Editing a minibinder against an oyster YbiA-like N-glycosidase

The target is the N-glycosidase YbiA-like protein of Ostrea edulis.

Target sequence: MSPMDEQEDVVAFAGQDNPLSNFFPTELKIFGATYSSAEQAFQHVKAMRSGDLNKAESISNAETALDAKRIGNQILVSDAWLDSRDEVMREILESKIKQCEEIRETLGKIKKTNILAEATWDTYWGTGLNNVGTIHTVMQRCPGQNKLGRMLDNLARQMQVNRSNSKQRSGTRASNKSTSGK

Starting binder: QVSLGLSVEEWWRMRKADPAAGRRRLLAQLPADTPEQRQLRRRVIDDLFDEFDELDQQEERNA

Predicted starting complex, target first:
Amino acid sequence: MSPMDEQEDVVAFAGQDNPLSNFFPTELKIFGATYSSAEQAFQHVKAMRSGDLNKAESISNAETALDAKRIGNQILVSDAWLDSRDEVMREILESKIKQCEEIRETLGKIKKTNILAEATWDTYWGTGLNNVGTIHTVMQRCPGQNKLGRMLDNLARQMQVNRSNSKQRSGTRASNKSTSGK
Amino acid sequence: QVSLGLSVEEWWRMRKADPAAGRRRLLAQLPADTPEQRQLRRRVIDDLFDEFDELDQQEERNA
């Protein structure tokens, strides 16, 4: 890749092998529990806040992030959950950036001018396109809102994750204070 | 059980080829006039999009 190809390019991500993805296996301690992925944490909170304790237990026992999501897709959600899901995701991603070295290393290789985009069919969190579609479509023309990619970028900036060629910054500012109004 | 008339792979190919037309056809089969209908539509779409993502990832691994 030439330096000129790195300027405004889209960094598309999806799947369990990419640390930017909620499906990436990583131990996360948040909400008084331990999860094996950001996706499992998200689906567990969804179940708990929807009052579905049986699915919450099943999600806690899920072997993979995809299994957790498939269980969570069956939850009857409230408007209150839908109104809160952005803040829940933000807390989970903030926790992931603090606890998961792989996501910090991945963000460190990405320029601040790159656009982070979840290349999934989900039109709320993702671009609504696969990888090829996402990298060849300007964000304004994508069917999805890419809230996940936008949220990751905003959090990386807010938490001062090193995203320059200067690799000598030790100790990204540690912020363990999350908003408490969830 | 809601019947959509096409297999998951057929929906995946149609949506990939013409996302706007595929979306219109899918939504036409999933009414959302009541809260219960909106919940069902959300569940069907979420499950279907998970399958699309799996198919995309399988295609990328085989490419």

All structures and binding effects here are computed estimates that only experiments could confirm.

The first step makes F52→W in the binder, which is predicted to weaken binding greatly. F52, on helix 3, rests against the target's W121, whereas the variant cannot be placed reliably. The larger indole may not fit beside W121. The starting design remains the current lead.

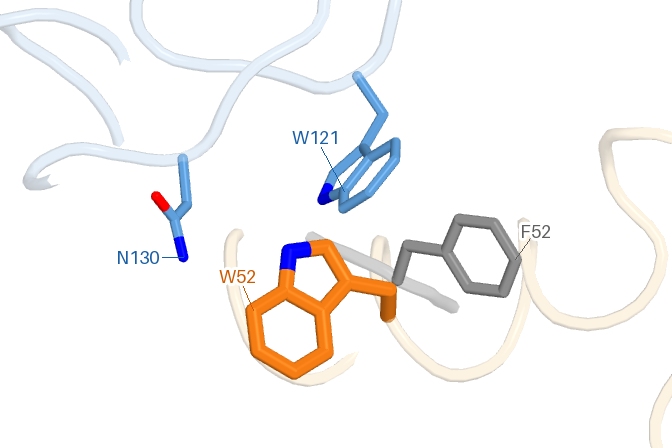
F52→W near target W121 and N130, overlaid on the earlier pose, with the old side chain gray, the new one orange and target residues blue. Each close-up shows one of several predicted models, with close polar atoms joined by dashes; a bond that most other predictions lack is treated as absent in the text.

With D50→E and D56→R, the binder is predicted to bind much more weakly. On helix 3, D50 forms a salt bridge with target K69 and a hydrogen bond with N73, while D56 hydrogen-bonds to target W121. No dependable pose emerges, so either lengthening D50 or reversing the charge of D56 could be responsible.

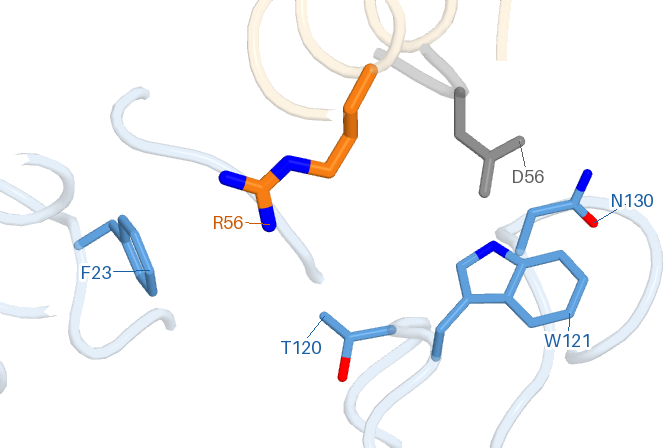
D56→R overlaid on the earlier pose, near target W121 and N130.

Next come D47→G and E60→D, predicted to weaken binding sharply. Both lie on helix 3. D47 hydrogen-bonds to target N73 and Q74, but glycine only grazes N73, and D60 loses the faint contact E60 makes with target N131. Removing the D47 side chain seems the likelier cause, especially as glycine also tends to destabilize helices.

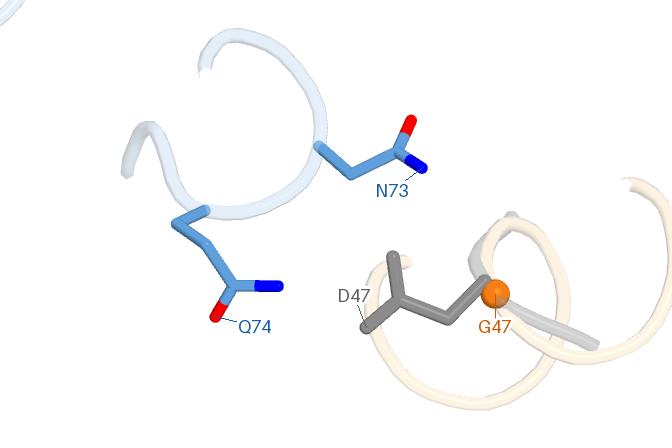
D47→G beside target N73 and Q74.

The pair R42→W and F52→A is predicted to bind far more weakly. R42, on helix 3, lies against target V77, and F52 against W121. One position gains a rigid ring as the other loses one, and the variant's placement is too uncertain to tell which matters.

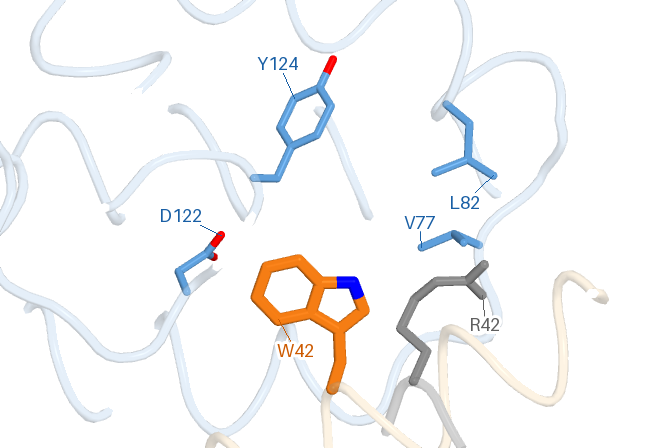
R42→W near target V77, L82, D122 and Y124.

F52→M with D56→E is predicted to weaken binding substantially. Methionine keeps the contact with target W121, but E56 loses the hydrogen bond to it and only brushes target N130. An extra methylene may carry the carboxylate past its partner, though the paired edits leave this unproven.

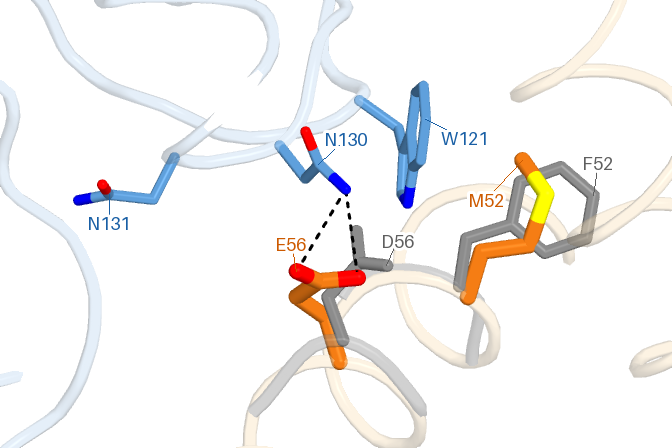
F52→M and D56→E near target W121, N130 and N131.

After E60→N alone, the binder is predicted to bind more weakly. The marginal contact with target N131 disappears. Elsewhere, binder K16 leaves target W121, while binder R15 and R23 gain contacts with target G128 and T123, respectively. These mixed changes do not clearly explain the result.

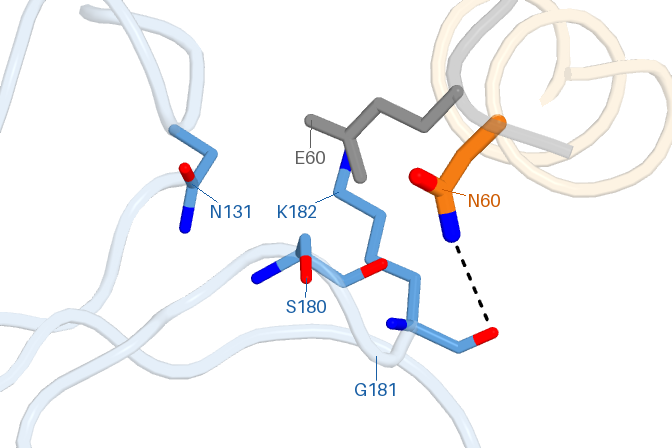
E60→N with target N131 and S180 to K182.

The step combining K16→N and F49→I is predicted to weaken binding severely. K16 on helix 1 and F49 on helix 3 both lean on target W121, and the variant finds no convincing pose. Asparagine lacks lysine's long aliphatic stem, and isoleucine branches close to the backbone, so either might upset the fit around the indole.

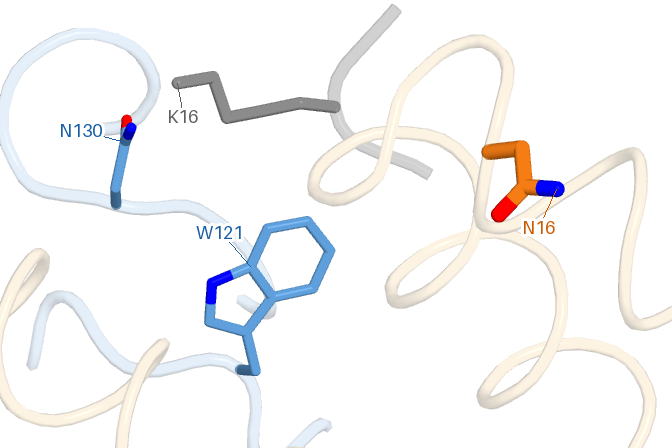
K16→N overlaid on the earlier pose, near target W121 and N130.

A binder carrying R43→L and D56→E is predicted to bind much more weakly. Leucine preserves the contact of helix 3 with target Q74, although binder D47 loses its hydrogen bond there and binder E54 leaves target L66. E56 hydrogen-bonds to target N130 instead of W121. Both glutamate variants thus lose the W121 bond, suggesting that aspartate has the better reach.

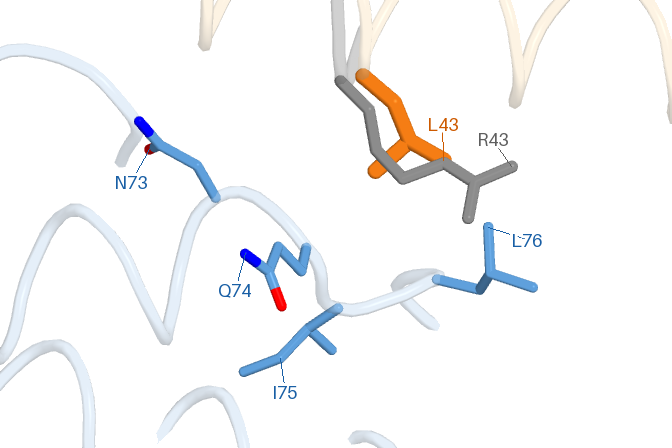
R43→L beside target N73 to L76.

F49→A is predicted to strengthen binding and becomes the current lead. Alanine still touches target W121, so the phenyl ring is not needed for that contact. A small, helix-favoring residue may let helix 3 settle more comfortably, although the contacts themselves show no gain.

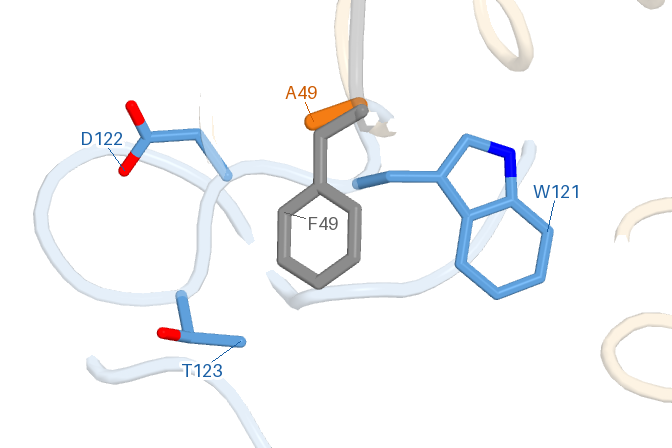
F49→A near target W121, D122 and T123.

On this new background, D47→V and D53→K are predicted to weaken binding greatly. Valine cannot supply the side-chain hydrogen bonds of D47 to target N73 and Q74. Lysine puts a long, positive chain where D53, also on helix 3, meets target T120 and hydrogen-bonds to the W121 backbone. Without a trustworthy pose, either remains a plausible cause.

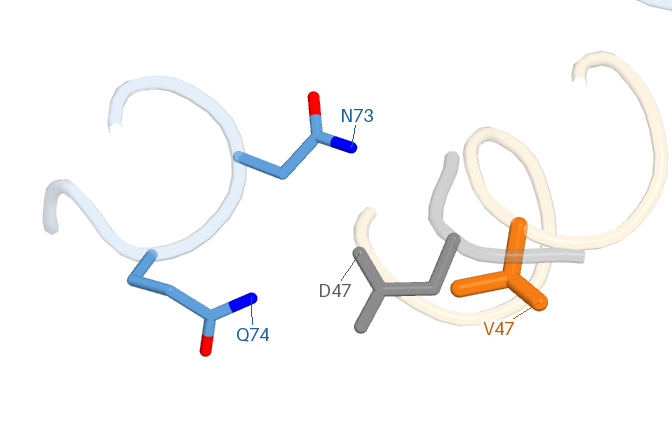
D47→V overlaid on the earlier pose, beside target N73 and Q74.

With F52→M and D53→N, the binder is predicted to bind more tightly, and both edits join the current lead. M52 stays against target W121, and N53 retains the T120 contact and the backbone hydrogen bond. Flexible methionine may adapt well to the indole, and asparagine offers aspartate's shape without a charge to desolvate. Binder D46 also no longer sits near the like-charged target D122, though binder D47 loses its bond to Q74 and D50 its contact with L66. Neither edit can claim the gain alone, but the tolerance of M52 here casts further suspicion on D56→E in their earlier pairing.

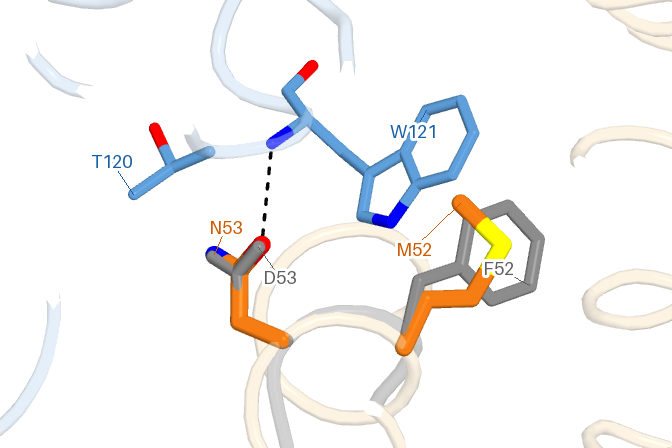
F52→M and D53→N beside target T120 and W121.

On helix 2, A20→H and R23→Y are predicted to weaken binding considerably. A20 has no lasting target contact, and histidine only skims target W121 and P143. Tyrosine touches target T123, as arginine does. The contacts explain little, though two new rings may be awkward beside these loops.

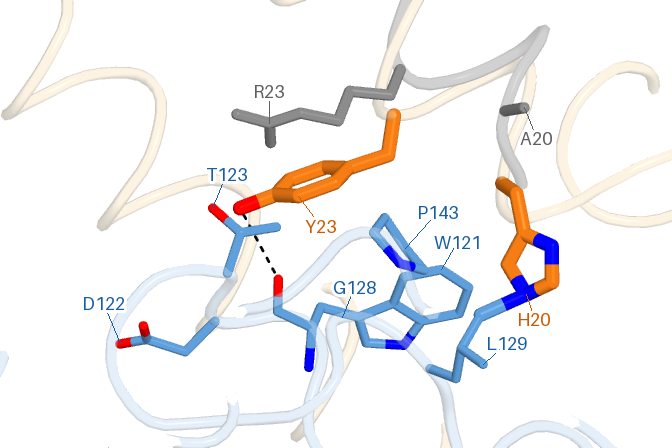
A20→H and R23→Y near target W121, T123 and P143.

R15→M together with D50→T is predicted to strengthen binding, and the current lead takes up both. M15, on helix 1, keeps arginine's contact with target W121 using an uncharged chain. T50 gives up the salt bridge to target K69, yet still touches it and hydrogen-bonds to N73. Binder R23 gains a hydrogen bond to the target's G128 backbone and a contact with P143, and the backbone of binder D46 bonds to N73. The salt bridge therefore appears dispensable, although the two edits' contributions cannot be separated.

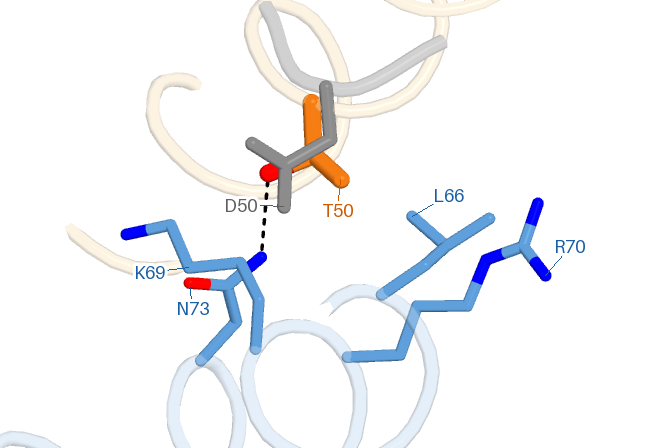
D50→T among target L66, K69, R70 and N73.

R42→G and Q57→R, both on helix 3, are predicted to leave binding about the same, so the current lead stays. Glycine abandons target V77, and R57 only grazes target A14 and G15, where glutamine rests on G15. These contacts probably contribute little, unless the edits offset each other.

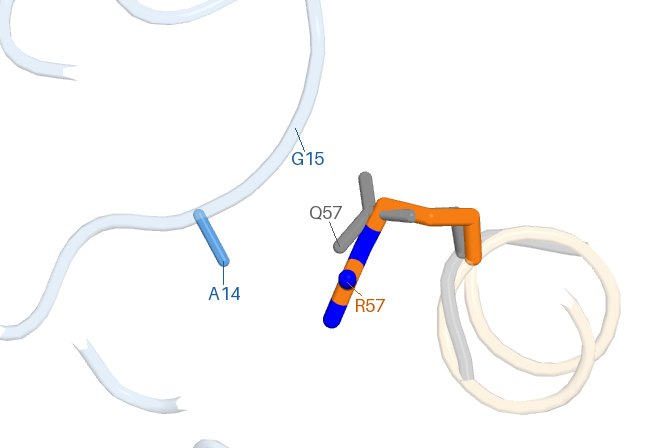
Q57→R near target A14 and G15.

The variant with R43→Y and T50→W is predicted to bind far more weakly. Y43 meets target N73 instead of Q74, and W50 spreads across target L66, K69 and R70 without threonine's hydrogen bond to N73. The binder shifts, bringing its W12 onto target W121 but losing the recently gained contacts of R23 and D46. The added bulk probably displaces it, so touching more residues need not help.

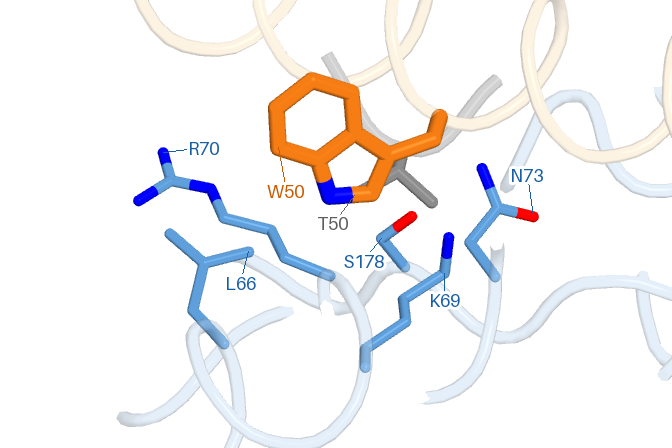
T50→W against target L66, K69 and R70.

D47→Y with E51→D is predicted to weaken binding sharply. Tyrosine replaces the compact partner of target N73 and Q74, while the shorter aspartate may not reach target R70, with which E51 forms a salt bridge from helix 3. The pose is unreliable, so both explanations remain tentative.

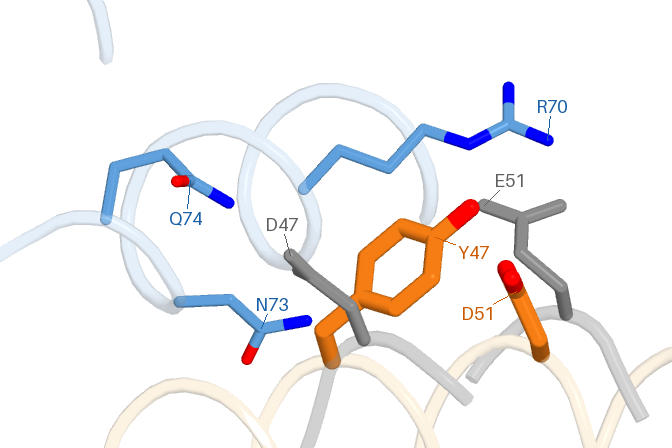
D47→Y and E51→D overlaid on the earlier pose, near target R70, N73 and Q74.

The best design overall carries R15→M, F49→A, D50→T, F52→M and D53→N. It has a confidently modelled interface and is predicted to bind far more tightly than the starting binder.

Final binder: QVSLGLSVEEWWRMMKADPAAGRRRLLAQLPADTPEQRQLRRRVIDDLATEMNELDQQEERNA

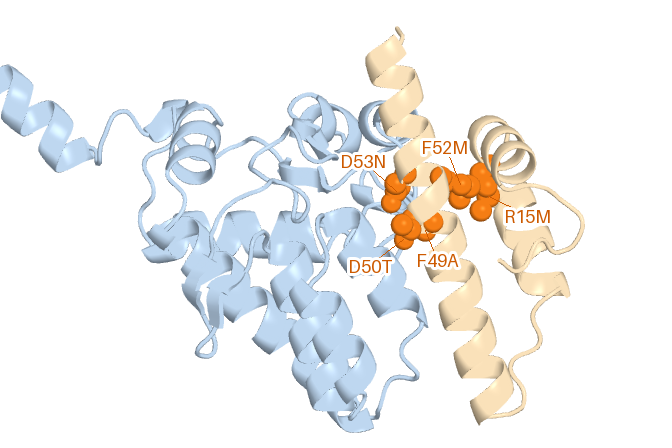
The final complex, with the target pale blue, the binder pale orange and the changed side chains as orange spheres.

The predictions favor surrounding target W121 with small or flexible side chains: alanine at binder position 49, methionine at 15 and 52, and the stem of K16. They favor short polar residues beside these, with N53 bonding to the W121 backbone and D56 to target W121 and N130. Along the target's helix, they favor D47 for N73 and Q74, a compact hydrogen-bonding residue such as T50 for N73, and E51 for R70. Binder R23 adds a hold on target G128 and P143, while positions 42 and 57 look more forgiving.

The predictions disfavor tryptophan at 52, asparagine at 60, longer residues at 56, loss of D47, and new aromatic rings at the positions tried. Apart from the first two, these cautions rest on paired edits, as does every favored substitution except F49→A.